# Mutating a minibinder against a DUF1871 domain-containing protein

Target, a DUF1871 domain-containing protein from Bacteroidota: MTFSEKKIYDAIDLILWEDWDPIGINDNENIRDEYQGYTPLIFRLKMQGADEVKISKYLFELAWENMGMTSDMEHCRFVAHKIFEI

Starting minibinder, 87 residues: SNLLSPEEQFEEDIEKVENAFVIGITRVLRLFERSKAAIEEQYAGAPEEELMAALRALVAKTEQLLAKAERERKEQKRKAVRKLLSN

Modelled complex:
Amino acid sequence: MTFSEKKIYDAIDLILWEDWDPIGINDNENIRDEYQGYTPLIFRLKMQGADEVKISKYLFELAWENMGMTSDMEHCRFVAHKIFEI
Amino acid sequence: SNLLSPEEQFEEDIEKVENAFVIGITRVLRLFERSKAAIEEQYAGAPEEELMAALRALVAKTEQLLAKAERERKEQKRKAVRKLLSN
């Protein structure tokens, strides 16, 4: 992993915690690692050149399938835009 | 085309809502257990008042997350009913 790729990876890690947060737990540093299993999945999608639509749908599906959370698609699009812009 | 009747689609929708609810509350309760253990370790040498305040905040947050899960369950069931009635 290059230095630039690591910076993108770390940015995604922070976005998932600060902005995505589908459970609503980002005020609890004791469980900071809760979403870190998803970081490599989103990173791979970003490196493959996925557009915002694909990223937002993936975020929605991850929350539903893995956490039982129905995310707001408008919020998923907001988060996907931030990821796309990195 | 493998079309479900409106009634069969409703039953499938309800099953998905119940499964998502179980997944969600199970995760919230696991996060409570992890957070409680972390707070007890973090506050091991602190005044008891500080530990109890942190634990009360955790309980309040956990209750909020469980209530959120129940509201989402109810809303998704309402959505399934509206979909059934529109057919």

The target site has two parts. One runs from Pro22 to Glu34, mostly in loops, and mixes nonpolar Ile23, Ile25 and Ile31 with acidic Asp27, Asp33 and Glu34. The other runs from Trp64 to Thr70, where a helix gives way to a loop. The binder meets them with two helices.

All structures here are computer models, and every outcome is a prediction drawn from them, not a measurement. Each trial mutates the parent sequence, meaning the best design so far, and is compared with it.

## Trial 1: R30V

Problem. Binder Arg30, in the first helix, makes no lasting contact with the target. Is R30V predicted to be a gain-of-affinity substitution?

Solution. Yes, predicted affinity improves, and R30V enters the parent sequence. Val30 has no lasting contact either, while binder Arg27 lets go of target Met67 and the Asn66 backbone. These contacts do not explain the gain, which may be indirect.

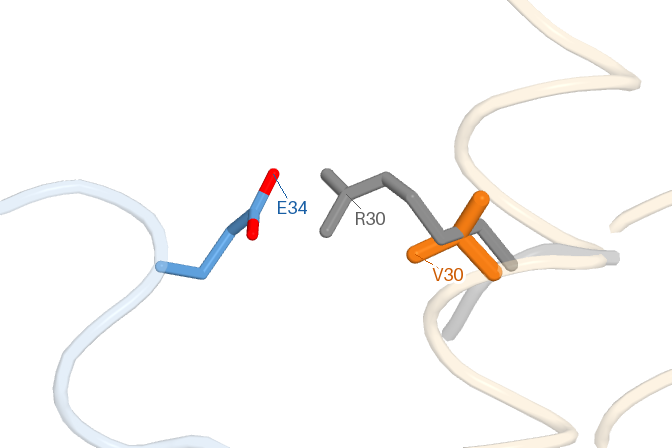
R30V near target Glu34, with the old side chain in gray, the new one in orange and target residues in blue. Each close-up shows one of several predicted models, with close polar atoms joined by dashes; the text goes by what most predictions agree on, which may be fewer bonds.

## Trial 2: A20M+K61L

Problem. Binder Ala20, in the first helix, rests against target Trp64. Binder Lys61, in the second, forms a salt bridge with target Asp27 and a hydrogen bond to the target Gly24 backbone. Could A20M+K61L weaken the interaction with the target?

Solution. Yes, it is predicted to weaken it greatly. The model cannot place this variant reliably, so its contacts are unknown. Methionine may crowd the tryptophan, and leucine cannot make lysine's polar bonds, but the effects cannot be separated.

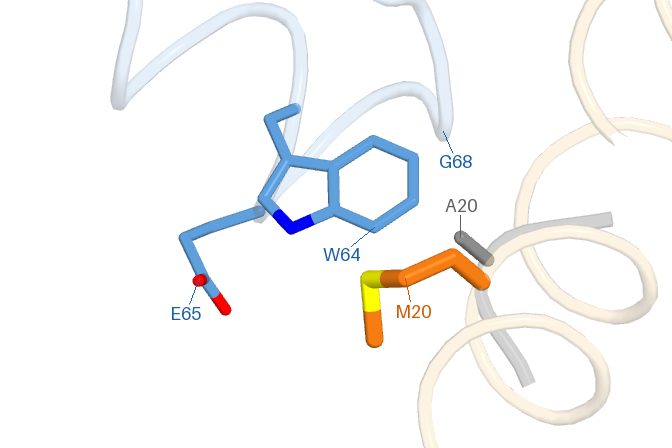
A20M with target Trp64, Glu65 and Gly68.

## Trial 3: E72Q

Problem. Binder Glu72, in the second helix, lies against target Met69 and Thr70 and hydrogen-bonds to the threonine's backbone and side chain. Classify the E72Q variant as affinity-enhancing, affinity-reducing, or neutral in the model.

Solution. Strongly affinity-enhancing, by prediction, so E72Q is carried forward. Gln72 keeps the hydrogen bonds and the packing against target Met69, though not against Thr70. A neutral amide probably costs less to withdraw from water than a carboxylate, and it may also avoid repulsion from this acidic target.

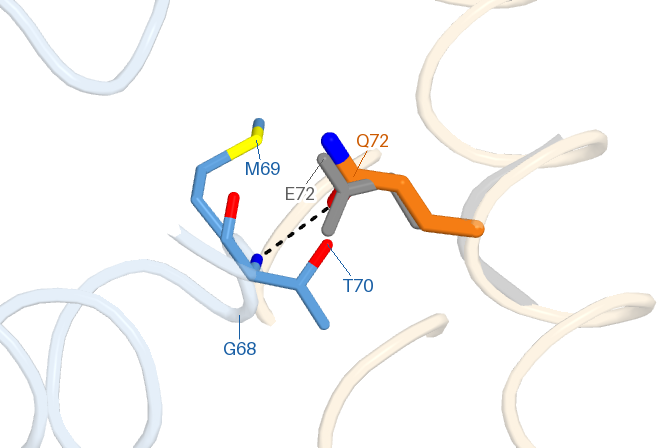
E72Q with target Gly68, Met69 and Thr70.

## Trial 4: F21L+V30R

Problem. Neither Phe21 nor Val30, both in the binder's first helix, touches the target consistently. Is F21L+V30R predicted to gain affinity?

Solution. No, it reduces predicted affinity. Neither new residue engages the target, and binder Arg27 regains target Asn66 and Met67. Undoing the first trial's mutation probably contributes to the loss, while the effect of F21L alone is unknown.

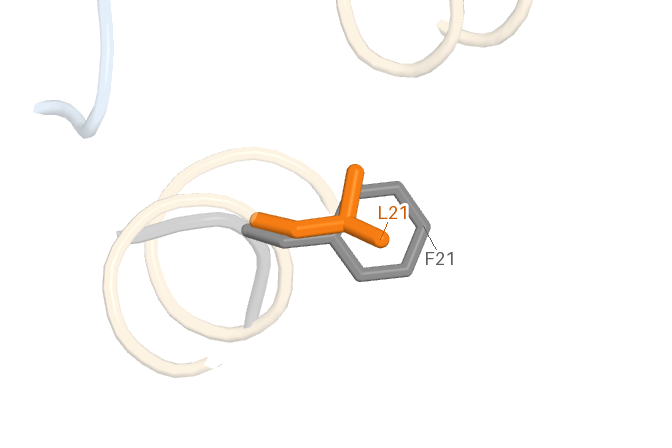
F21L, with no target residue near enough to be drawn.

## Trial 5: A20S

Problem. The small, nonpolar side chain of binder Ala20 sits against target Trp64. Could A20S weaken the interaction?

Solution. Yes, the computed interaction is much weaker. Ser20 still touches the tryptophan, so the contacts offer no clear reason. One possibility is that its hydroxyl is partly buried without gaining a hydrogen bond to the target.

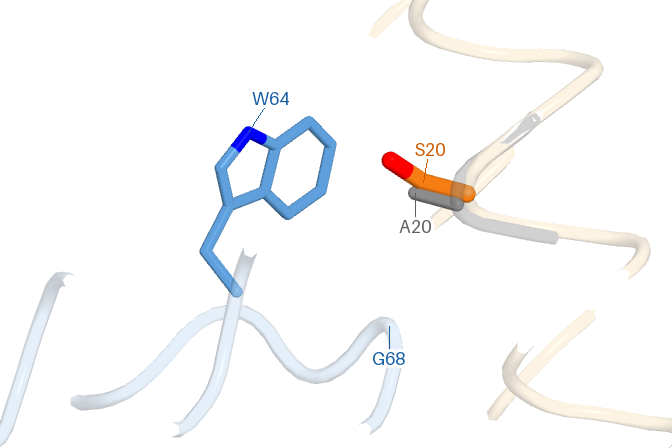
A20S with target Trp64 and Gly68.

## Trial 6: V28R+A38Q

Problem. In the binder's first helix, Val28 grazes target Ile23 and Met69, and Ala38 meets target Asn30. Classify the predicted effect of V28R+A38Q as affinity-enhancing, affinity-reducing, or neutral.

Solution. Strongly affinity-reducing in the model. Arg28 lies against target Met69 and hydrogen-bonds to the Met67 backbone, and Gln38 adds a bond to the target Asn30 backbone. Binder Lys68 gains contact with target Met69 but loses its bond to the target Ile23 backbone. A bulky charge among nonpolar residues may cost more than the new bonds repay, although either mutation could be responsible.

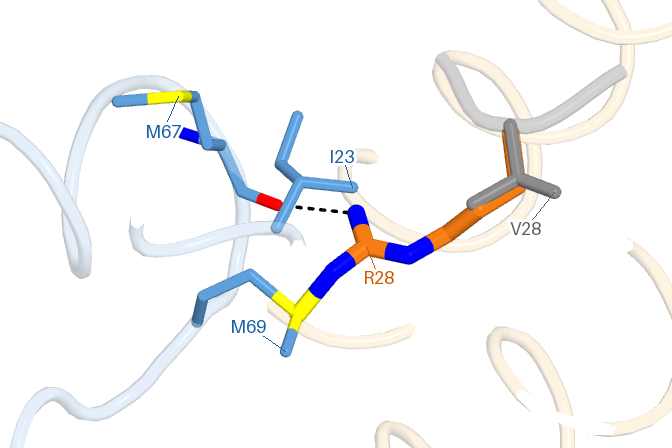
V28R with target Ile23, Met67 and Met69.

## Trial 7: G24H+L31I

Problem. Also in the first helix, binder Gly24 only brushes target Met67, Gly68 and Met69, while binder Leu31 nestles among target Ile25, Ile31 and Glu34. Is G24H+L31I a predicted gain in affinity?

Solution. No, computed affinity falls. His24 meets target Gly68 and Met69, and the new isoleucine keeps leucine's partners and adds target Ile23. Binder Lys68 again loses its bond to the target Ile23 backbone. Histidine's bulk or isoleucine's branching near the backbone may disturb the fit.

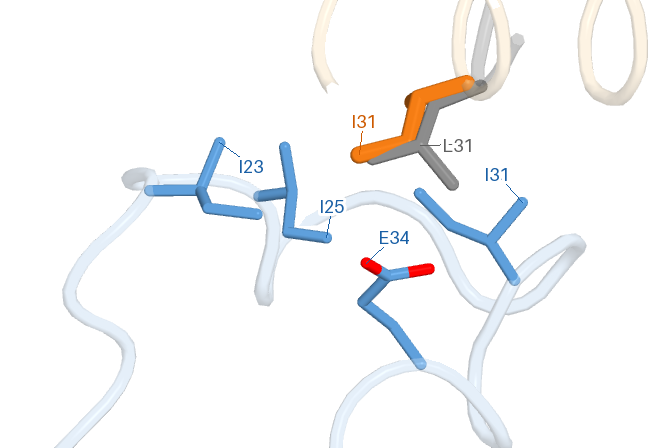
L31I with target Ile23, Ile25, Ile31 and Glu34.

## Trial 8: L65I

Problem. Binder Leu65, in the second helix, leans on target Ile23. Could L65I weaken the interaction?

Solution. Yes, it is expected to weaken it. Ile65 still reaches target Ile23, but binder Lys68 loses its bond to that residue's backbone, and binder Leu31 parts from target Ile25. Since leucine and isoleucine are isomers, shape is the likely cause, with the shifted branch unsettling nearby contacts.

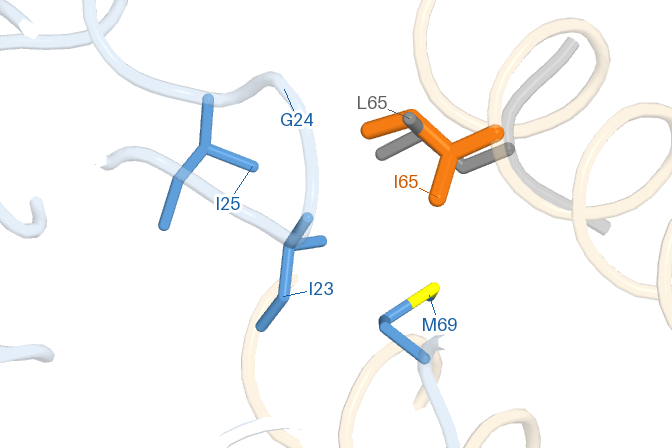
L65I with target Ile23, Gly24, Ile25 and Met69.

## Trial 9: Q72L

Problem. Binder Gln72 touches target Met69 and hydrogen-bonds to target Thr70. Classify Q72L as affinity-enhancing, affinity-reducing, or neutral in the model.

Solution. Affinity-reducing, by prediction. Leu72 contacts target Trp64, Met69 and Thr70 but cannot make the hydrogen bonds. Binder Gln76 loses target Thr70, while binder Arg27 gains a bond to target Tyr38. Glutamine outranks both glutamate and leucine, suggesting that this position needs hydrogen bonding without charge.

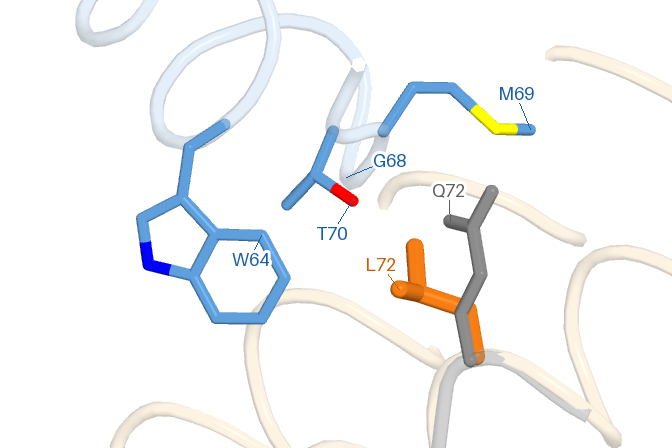
Q72L with target Trp64, Gly68, Met69 and Thr70.

## Trial 10: G24A+Y43H

Problem. Binder Gly24 skims target Met67, Gly68 and Met69, and Tyr43, farther along the same helix, has no persistent target contact. Is G24A+Y43H predicted to gain affinity?

Solution. Yes, modelled affinity improves, and both mutations join the parent sequence. Ala24 settles against target Gly68, His43 makes no persistent contact, and binder Gln42 gains a hydrogen bond to target Asn30. Alanine may fill a small gap and steady the helix, but neither mutation is tested alone.

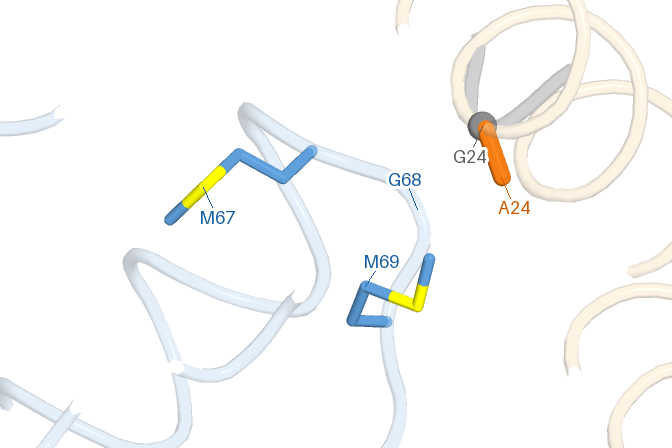
G24A with target Met67, Gly68 and Met69.

## Trial 11: R34V

Problem. Binder Arg34, in the first helix, lies along target Ile31 and forms a salt bridge with target Asp33. Could R34V weaken the interaction?

Solution. Unlikely; it is predicted to stay similar, and the parent sequence stands. Val34 keeps the nonpolar contact and gives up the salt bridge. That bridge probably adds little, as is common where water competes for the charges.

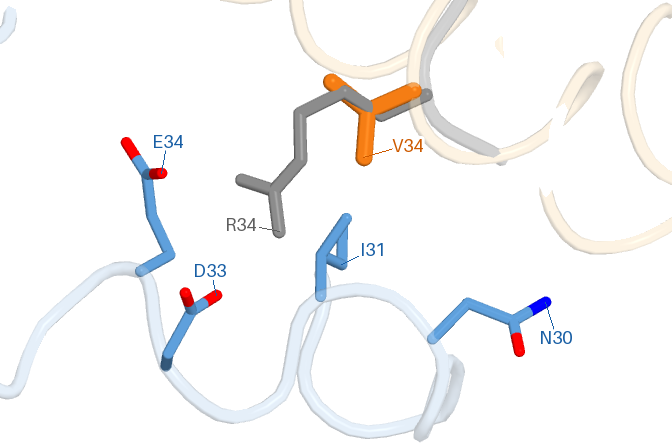
R34V with target Asn30, Ile31, Asp33 and Glu34.

## Trial 12: R34I

Problem. Binder Arg34 still contacts target Ile31 and Asp33. Classify the predicted effect of R34I as affinity-enhancing, affinity-reducing, or neutral.

Solution. Neutral in the model, so arginine stays. Ile34 touches target Ile31 without a salt bridge, and binder Gln72 loses contact with target Met69. As with valine, nonpolar packing appears to be enough here.

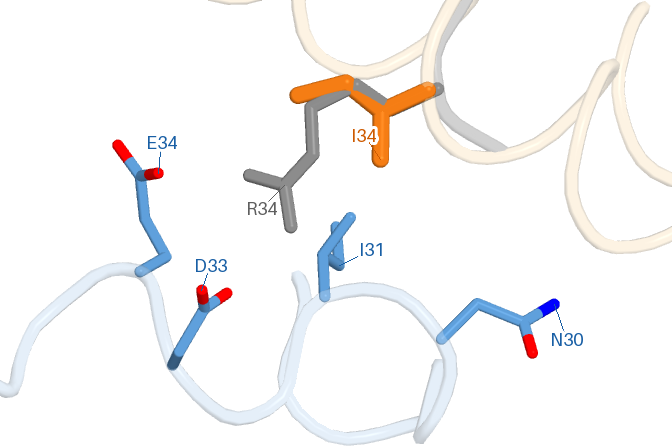
R34I with target Asn30, Ile31, Asp33 and Glu34.

## Trial 13: L31H

Problem. Binder Leu31 fits against target Ile25, Ile31 and Glu34. Is L31H predicted to be a gain-of-affinity substitution?

Solution. No, it lowers predicted affinity. His31 trades target Ile25 for target Ile23 and adds a hydrogen bond to target Glu34, while binder Leu65 loses target Ile23. The bond probably cannot compensate for placing a polar ring in a hydrophobic cluster.

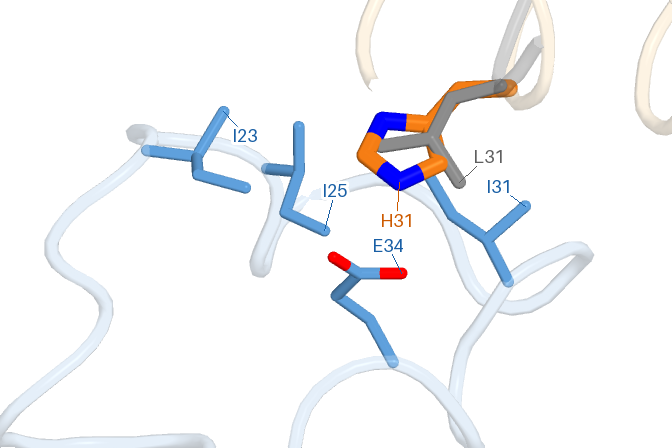
L31H with target Ile23, Ile25, Ile31 and Glu34.

## Trial 14: A20N+R27K

Problem. Binder Ala20 touches target Trp64 and Gly68, and Arg27, two turns along the same helix, forms a salt bridge with target Glu34. Could A20N+R27K weaken the interaction?

Solution. Unlikely; computed binding stays similar, and the pair is not kept. Asn20 retains alanine's contacts and hydrogen-bonds to the target Trp64 backbone. Lys27 preserves the salt bridge and touches target Ile23, and binder Lys16 gains a salt bridge with target Glu65. Asparagine may be tolerated because, unlike serine, it finds a bonding partner, though the two mutations could also offset each other.

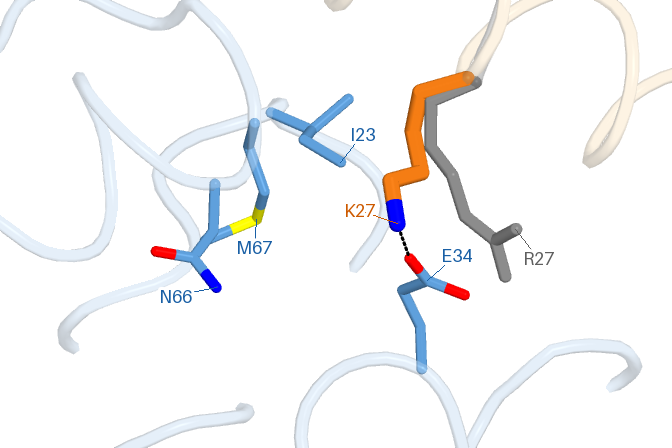
R27K with target Ile23, Glu34, Asn66 and Met67.

## Trial 15: L31Y+K68W

Problem. Binder Leu31 contacts target Ile25, Ile31 and Glu34. Binder Lys68, in the second helix, hydrogen-bonds to the backbone of target Pro22 and Ile23. Classify L31Y+K68W as affinity-enhancing, affinity-reducing, or neutral in the model.

Solution. Strongly affinity-reducing, by prediction. Tyr31 exchanges target Glu34 for Asn28, and Trp68 forfeits the backbone bonds. It and binder Ala24 now touch target Met69, while binder Leu65 loses target Ile23. Crowding by the large rings and the lost bonds may both matter.

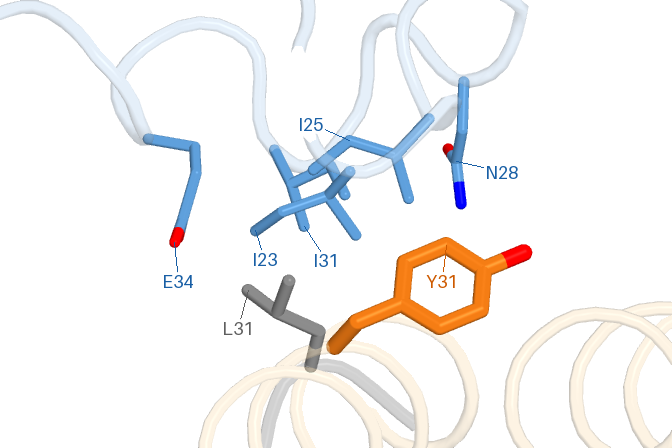
L31Y with target Ile23, Ile25, Asn28, Ile31 and Glu34.

## Trial 16: I23K

Problem. The binder's own Ile23, in the first helix, rests on target Met67 and Gly68. Is I23K a gain-of-affinity substitution in the model?

Solution. No, predicted affinity is essentially unchanged, and isoleucine stays. Lys23 gives up the packing and hydrogen-bonds to the target Glu65 backbone, apparently an even trade.

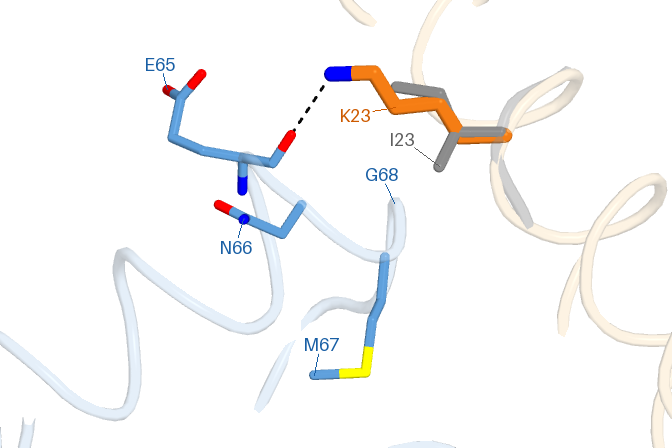
I23K with target Glu65, Asn66, Met67 and Gly68.

## Trial 17: R34P

Problem. Binder Arg34 reaches target Ile31 and Asp33 from within the first helix. Could R34P weaken the interaction?

Solution. Yes, a large loss is predicted. Pro34 holds no stable contact with the target. Valine and isoleucine manage without the salt bridge, so the likelier cause is the backbone: proline lacks the amide hydrogen a helix needs, and may bend it away from target Ile31.

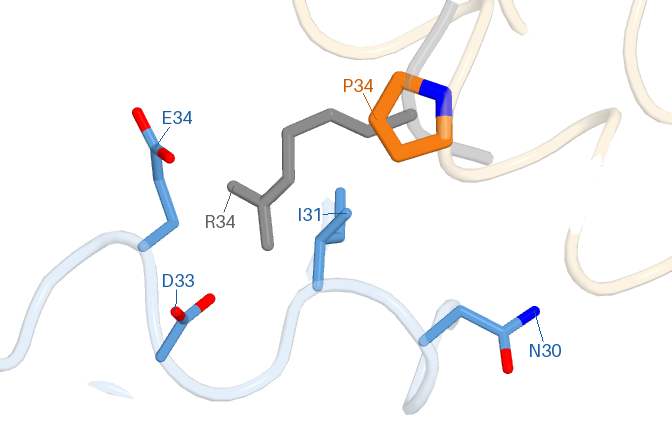
R34P with target Asn30, Ile31, Asp33 and Glu34.

## The resulting design: G24A+R30V+Y43H+E72Q

The best design overall comes from trial 10: SNLLSPEEQFEEDIEKVENAFVIAITRVLVLFERSKAAIEEQHAGAPEEELMAALRALVAKTEQLLAKAERQRKEQKRKAVRKLLSN

It is predicted to bind far better than the starting design, and its interface is modelled with confidence.

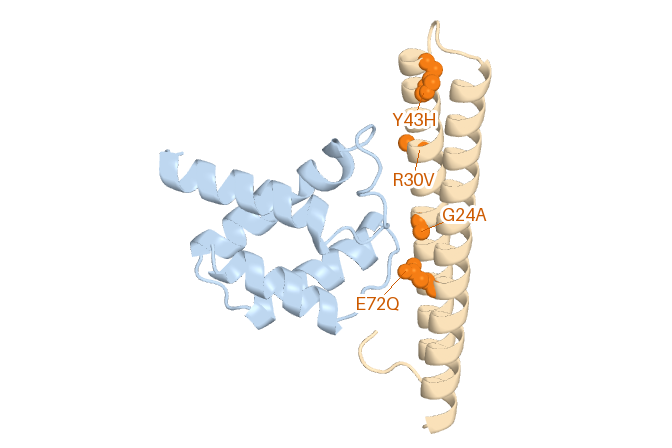
The whole final complex, with the target in pale blue, the binder in pale orange and the side chains that differ from the start as orange spheres.

## What this target wants from a binder

At the target's isoleucine cluster, the predictions favor leucine at binder positions 31 and 65. Around it, binder Arg27 and Lys61 pair with target Glu34 and Asp27, and binder Lys68 bonds to the target loop's backbone, although none of these basic residues is mutated alone.

Along target Trp64 to Thr70, the clearest predicted preference is for an uncharged hydrogen-bonding glutamine at binder position 72. Alanine suits binder positions 20 and 24, the latter judged only alongside Y43H. Outside the direct contacts, valine is favored over arginine at binder position 30. There is more freedom at binder position 23, which accepts isoleucine or lysine, and at 34, which accepts arginine, valine or isoleucine.

The predictions disfavor serine at binder position 20, histidine at 31, proline at 34, isoleucine at 65, and glutamate or leucine at 72. They also disfavor the pairs that bring bulky residues to positions 20, 24, 28 or 68. Added contacts tend not to pay when they displace the existing ones around target Ile23.